# Redesigning an antibody Fv against a Streptomyces response regulator

The target is a response regulator transcription factor from an unclassified Streptomyces, possibly just one domain of it.

Target sequence: MPTVPRSGGCPLIGHVAARPGDRAQWAGQRLALLSAREREVAEAVAEGLSNEQISTRLHLSVGTVKAHLSSALTKLDLNNRVQLALLTHEARP

Starting Fv, numbered sequentially along each chain: VH: QVQLVQSGAEVKETGESLNISCKVSGNISFDGSISWVRQMPGNGLEWMGRIIPFFSLINYRPSFQGHVTISADKSTSTAYLQWRSLKASDTAMYYCARRDVELSRSVNSFAVKDIWGQGTMVTVSS VL: EIVMTQSPLTLPVTPGAPASISCRSSQSLVDSDVPITVDWYLQKPGQSPQLLIYLNSNRASGVPDRFSGSGSGTDFTLKISRVEAEDVGVYYCMQVIPNPDFGQGTRLEIK

A model of the two together, with the target as the first chain:
């Protein structure tokens, strides 16, 4: 009876790094849909900064930070900043 | 080119189970969000919930929590909406939908649109 | 959670005339971090809904420039500068975050 060797191509231990890289690569491709300012806001959100802290760091009004956050969530079809933070974390090498 | 293709119309009786499907085809990743929307006869649109395969995350509108199950199968690029036990009030048109955001052929601009399935009519008789 | 109220519910329009549809949310913010934004949809007779406007004012791909959206806070507006016969259908506003909520719809009718 055939015993299927587990070893098939990509699951091999030698390819473990490619699997984490696959998620990071996809997350990075999604984040590429953001403008430069939206990306800066996303990165700051992933660091756990409040809108006021992002405002100070990026020299933007709080209203502008909120607008960039709304735009990023809408472009990425996400419904809260936690999801944006998680996506942004997944994109990190 | 990108399509959401839903399973065909269903005629069921109360208490029966049902699974309807939404297959994503074309040059688009399955890992993005897919929503289900209900439209009861003569009524407006109601968002039911979404699945985001990338996060393995499902959000339900509270009124649908526990009554329907949303799931997905990445290997077939298919999302599902399931009932364990149909009610007459489940008679409706059901749509799946997702947002498509890509770099436009126009330089330096993004194109945003939604892609909607054709709908699955579900009729539940008592 | 968030109630989106559209007005009018039925909108008869003479061809070529402008049209305006109002959408009001029950809250100005979902939380302190993210303001209410709306998307606008058109469902033509017998068809699936289609996105017209996202983020209050951005036209979706392929949407004619006679459609425009505006608003902030709790008050949002879709305008059609010159209504054409192909614009007949039901228009929905939808707030997006945290969970989508549709307005009840506005049926646009010609003449």

Every structure and binding effect described here is a computed prediction, and none has been measured.

## Round 1: heavy D31I/F54Y

Heavy D31 rests against the target's W26. Heavy F54, in CDR-H2, lies among the target's R23, W26, L87 and E90 and makes a backbone hydrogen bond with R23.

Predicted affinity is lower, so the starting design remains the running best. The variant has no reliable pose to inspect. Tyrosine's hydroxyl may fit poorly here, but isoleucine could equally be responsible.

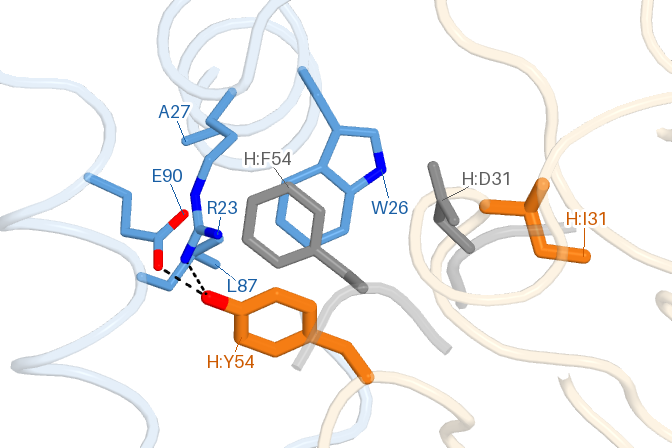
Heavy D31I/F54Y near target R23, W26, L87 and E90, with old side chains in gray, new ones in orange and target residues in blue. Only one of the repeated predictions is pictured each time, with dashes for its possible hydrogen bonds; the text follows the consensus of the predictions, so the two can differ.

## Round 2: heavy L57D/F110Y

Heavy L57 leans on the target's Q83, and heavy F110, in CDR-H3, on its L33.

The pair is expected to enhance affinity and becomes the running best. Heavy Y110 stays against L33, while heavy D57 hydrogen-bonds to target N79 and Q83. The pose adjusts, bringing heavy R50 to target D77 and N79, though light P98 loses its backbone bond to N79. A carboxylate plausibly suits two amide side chains better than leucine does, but the replacements are not tested apart.

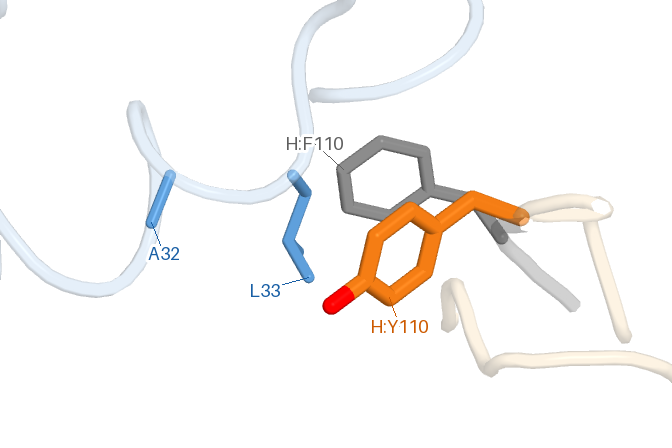
Heavy F110Y beside target A32 and L33, with the old binder overlaid on the new pose.

## Round 3: heavy F54L/F55W

Next to heavy F54, heavy F55 covers a mostly hydrophobic target patch of L78, Q83, L86 and L87.

This variant ranks far lower and is dropped. Heavy W55 keeps the same partners, but heavy L54 loses target L87, E90 and the backbone bond to R23. In the shifted pose, heavy D57 also lets go of target N79. Leucine may be too small to span the site, and tryptophan's bulk may add strain.

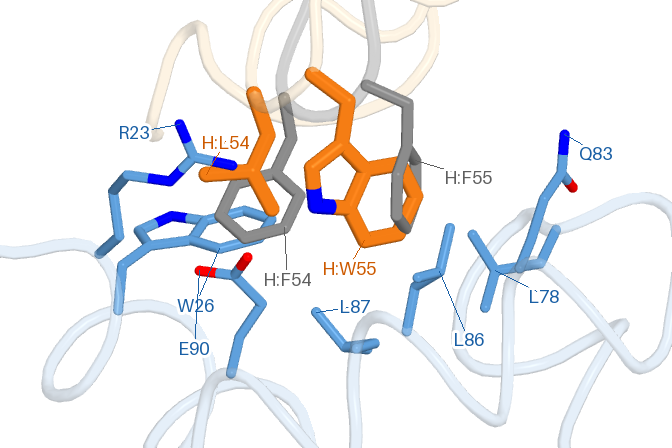
Heavy F54L/F55W among target R23, W26, L78, Q83, L86, L87 and E90.

## Round 4: heavy F54V and light P98T

Heavy F54 bridges target R23 and W26 to L87 and E90, while light P98, in CDR-L3, only grazes target N79.

The replacements are expected to reduce affinity, and neither is kept. Light T98 forms a backbone-to-backbone bond with N79. Heavy V54 holds R23 and W26 but falls short of L87 and E90, and heavy F55 slips off target L78 and Q83. The lost packing probably outweighs the new bond.

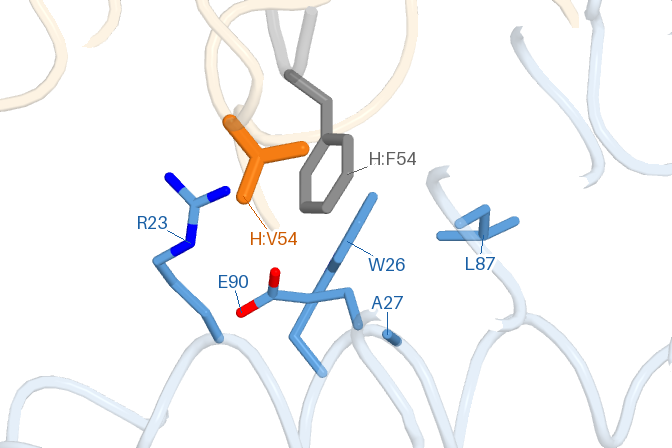
Heavy F54V with target R23, W26, A27, L87 and E90.

## Round 5: heavy S33Y/F54W

Heavy S33, in CDR-H1, hydrogen-bonds to target D77. Its replacement comes with a larger ring at heavy F54, beside target W26.

Predicted affinity is lower, leaving the running best unchanged. Heavy W54 keeps phenylalanine's packing partners but not the backbone bond to target R23. Heavy Y33 touches D77 without a hydrogen bond, and heavy R50 loses its salt bridge to that residue. The extra bulk may be disturbing these polar contacts.

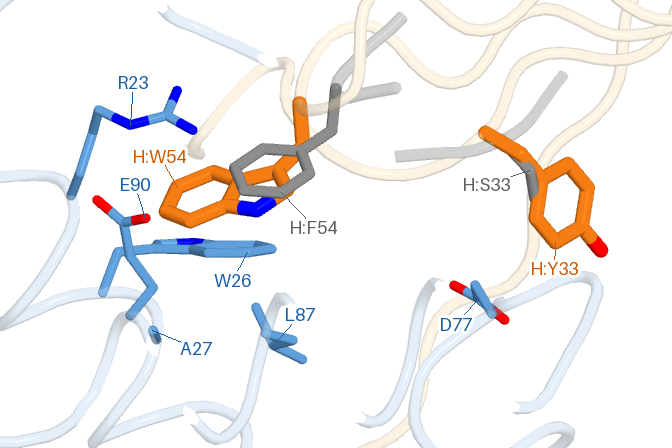
Heavy S33Y/F54W near target R23, W26, D77, L87 and E90.

## Round 6: heavy I52V and light D33L

Heavy I52 brushes target D77, N79 and Q83. Light D33, in CDR-L1, hydrogen-bonds to target N51 and forms a salt bridge with R81.

The design ranks far lower and is discarded, with no dependable pose. Leucine cannot pair with arginine's charge, making it the likelier cause, although the valine may contribute.

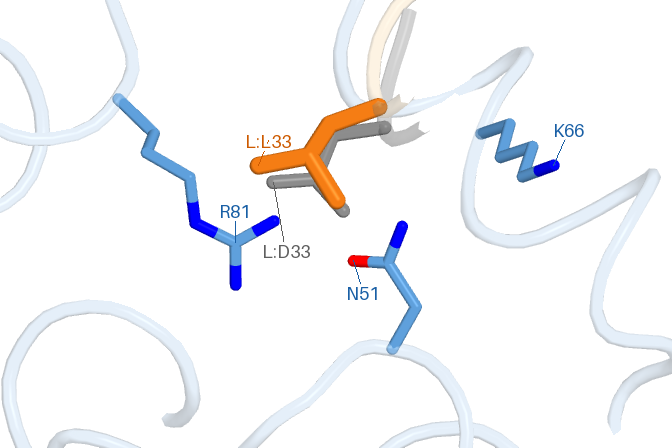
Light D33L beside target N51, K66 and R81.

## Round 7: heavy N27Y/D100E

Heavy N27 has no lasting contact with the target, and heavy D100 only skims its R30.

Predicted affinity is essentially unchanged, and the running best stays. The tyrosine finds no stable partner and the glutamate still only skims R30, so both positions appear peripheral.

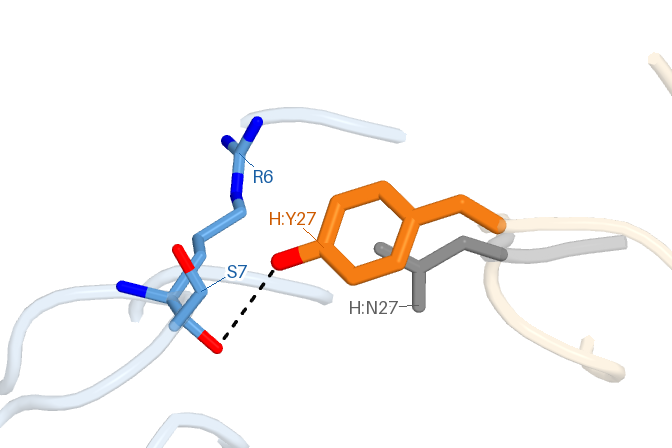
Heavy N27Y near target R6 and S7, with the old binder overlaid on the new pose.

## Round 8: light V34G/P35V

In CDR-L1, light V34 makes faint contact with target L69 and S70, and light P35 sits against target K66.

The pair is expected to reduce affinity sharply and is set aside. No trustworthy pose emerges. Adding glycine while removing proline could loosen the loop that positions light D33.

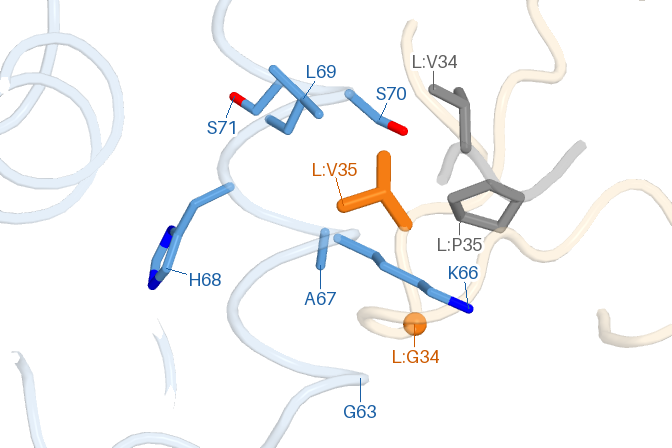
Light V34G/P35V along target K66, A67, L69 and S70, with the variant overlaid on the earlier design's pose.

## Round 9: heavy S33Y/R50L

Both residues hold target D77, heavy S33 by a hydrogen bond and heavy R50 by a salt bridge. R50 also bonds to target N79.

Predicted affinity is much lower, and the variant is rejected. Its pose is too uncertain to read, but replacing both partners may leave D77's charge poorly satisfied.

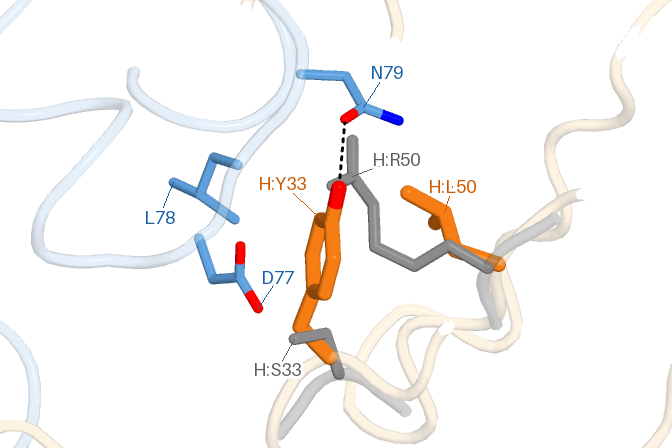
Heavy S33Y/R50L beside target D77, L78 and N79.

## Round 10: light D33S/L55Y

Light D33 engages target N51 and R81, while light L55, in CDR-L2, lies along target S70, S71 and T74.

This combination ranks far lower and is not kept. Light Y55 gains a bond to the backbone of target A67 but leaves T74. Light S33 hardly reaches N51, K66 or R81. Losing the salt bridge and the N51 bonds probably costs more than tyrosine returns.

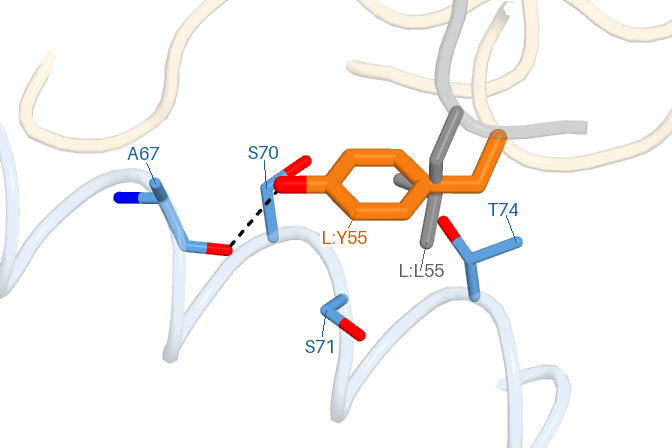
Light L55Y against target A67, S70, S71 and T74.

## Round 11: heavy G32F/F55W

Heavy G32 just brushes target W26, and heavy F55 occupies the patch formed by target L78, Q83, L86 and L87.

The replacements are expected to reduce affinity, so the running best stands. Heavy F32 reaches target R30. Heavy W55 trades L78 and Q83 for W26 and a hydrogen bond to E90. As the pose moves, heavy F54 loses target L87 and heavy D57 loses its bond to N79. The new contacts seem to come at the expense of a better fit.

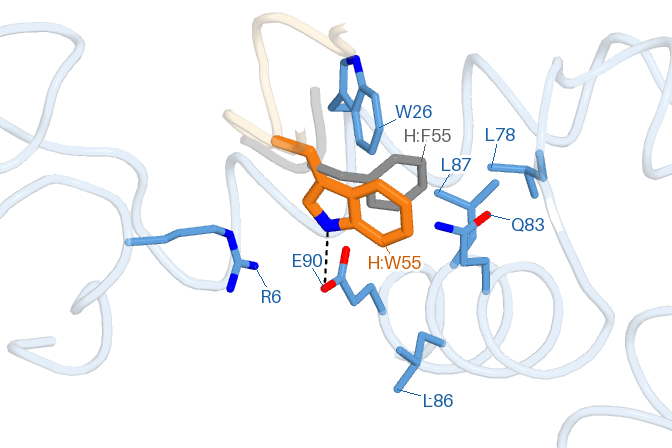
Heavy F55W among target W26, L78, Q83, L86, L87 and E90, with the old binder overlaid on the new pose.

## Round 12: heavy R50Y and light P35I

Heavy R50 pairs with target D77 and bonds to N79, while light P35 rests on target K66.

Predicted affinity is higher, and this becomes the running best. Light I35 contacts target A67 and makes a backbone hydrogen bond with S70, plausibly because isoleucine has the backbone NH that proline lacks. Heavy Y50 lies against N79 and bonds to target Q83. The shifted pose gives up the D77 salt bridge, the heavy S33 bond to D77, the heavy D57 bond to N79 and heavy F55's contact with target L78. With so many losses, the contacts only partly explain the gain.

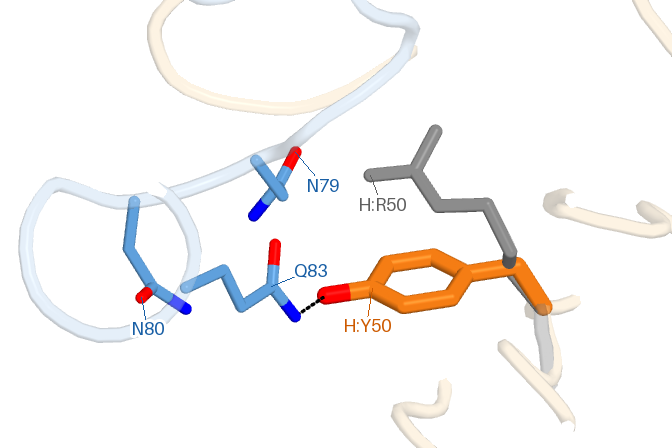
Heavy R50Y near target N79, N80 and Q83, with the old binder overlaid on the new pose.

## Round 13: light V34P/N99H

Light V34 now sits against target L69, and light N99, in CDR-L3, hydrogen-bonds to target N79.

The variant ranks far lower and is dropped. Light P34 touches target L69, S70 and L73, yet its neighbors light S32 and D33 lose their backbone bonds to target K66 and N51. Light H99 scarcely meets N79. Proline may distort the loop, compounding the loss of asparagine's bond.

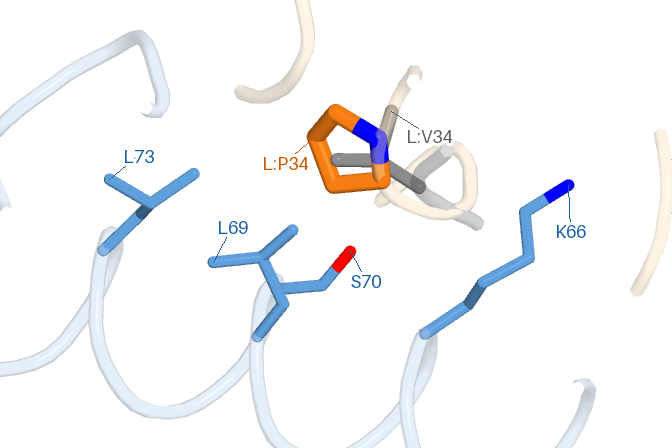
Light V34P with target K66, L69, S70 and L73.

## Round 14: heavy Y110W and light D33H

Heavy Y110 lies against target L33, and light D33 holds target N51 and R81.

Together the replacements are expected to reduce affinity greatly, and neither is retained. In a shifted pose, heavy W110 adds contact with target A32. Light H33 keeps the backbone bond to N51 and touches R81, but forms no salt bridge. As with leucine and serine at this position, the missing negative charge is a likely cause.

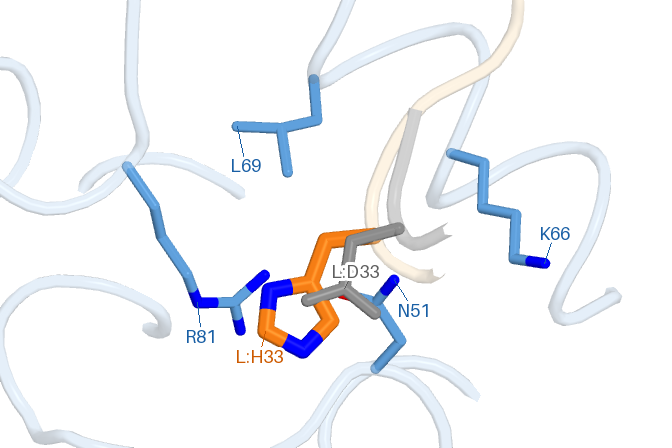
Light D33H beside target N51, K66, L69 and R81.

## Round 15: heavy Y50E and light L55R

Heavy Y50 contacts target N79 and Q83. Light L55 now lies along target S71, T74 and K75.

Predicted affinity is much lower, and the running best is unchanged. No reliable pose is available, but repulsion is plausible at both sites: the glutamate would sit near target D77 and the arginine near K75.

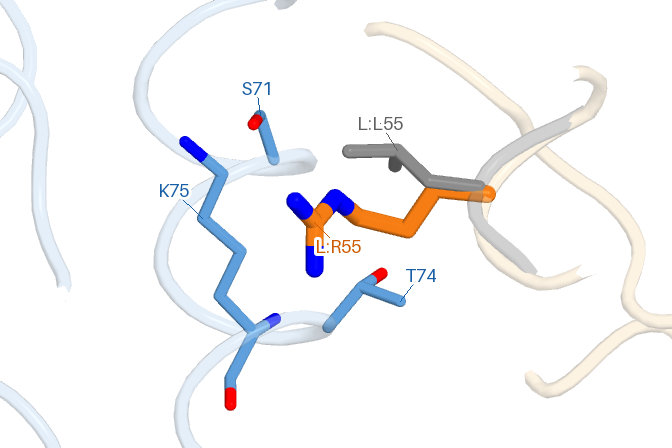
Light L55R near target S71, T74 and K75, with the variant overlaid on the earlier design's pose.

## Round 16: heavy Y50R/E102S

Heavy Y50, which meets target N79 and Q83, returns to arginine. Heavy E102, in CDR-H3, has only glancing contact with target L33.

The design ranks higher and becomes the running best. Heavy R50 recovers its D77 salt bridge and N79 bond. Heavy S33 again bonds to D77, heavy D57 to N79, and heavy F55 regains target L78. Heavy S102 has no persistent contact. The restored network probably explains the gain, which hints that light P35I drove round 12, though neither inference is tested separately.

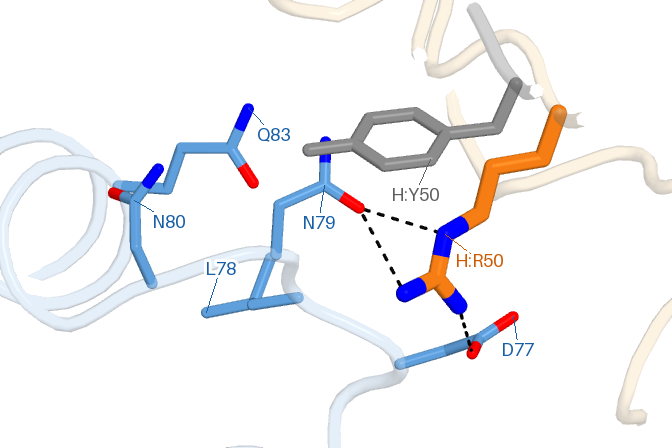
Heavy Y50R with target D77, L78, N79, N80 and Q83.

## The final design

The best design overall comes from round 16 and carries heavy L57D/E102S/F110Y and light P35I. Its modelled interface is confident, and its predicted affinity is far higher than the starting design's.

Final sequence: VH: QVQLVQSGAEVKETGESLNISCKVSGNISFDGSISWVRQMPGNGLEWMGRIIPFFSDINYRPSFQGHVTISADKSTSTAYLQWRSLKASDTAMYYCARRDVSLSRSVNSYAVKDIWGQGTMVTVSS VL: EIVMTQSPLTLPVTPGAPASISCRSSQSLVDSDVIITVDWYLQKPGQSPQLLIYLNSNRASGVPDRFSGSGSGTDFTLKISRVEAEDVGVYYCMQVIPNPDFGQGTRLEIK

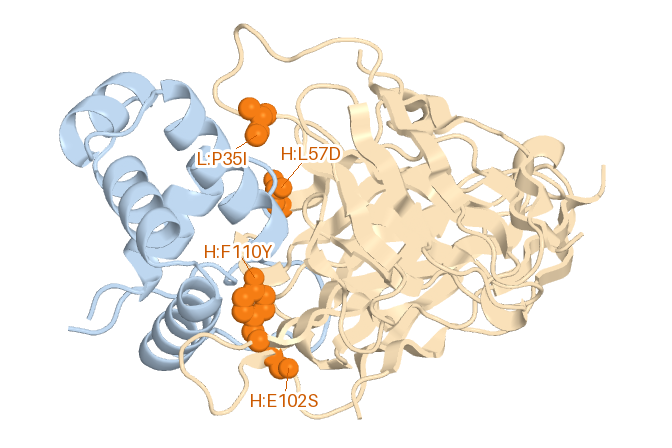
The whole final complex, with the target in pale blue, the binder in pale orange and side chains that differ from the start as orange spheres.

## What this target wants from a binder

Replacements come in pairs throughout, so preferences at single positions are inferences.

The predictions favor phenylalanines at heavy 54 and 55, covering target W26, L78, L86 and L87. Every variant with a smaller or larger residue at either position ranks lower.

Around target D77, N79 and Q83, they favor a polar network: a small hydrogen-bonding serine at heavy 33, arginine at heavy 50 and aspartate at heavy 57. Tyrosine is tolerated at heavy 50, while variants with leucine or glutamate there rank far lower.

On the light chain, they favor aspartate at 33 for target N51 and R81, followed by valine at 34 and isoleucine at 35 along the helix bearing target K66 to S70. Leucine at light 55 suits target S71, T74 and K75, and tyrosine at heavy 110 is compatible with a higher rank.

The predictions argue against removing the charge at light 33, putting glycine or proline at light 34, placing like charges near target D77 or K75, and adding bulk that gains new contacts by displacing established ones.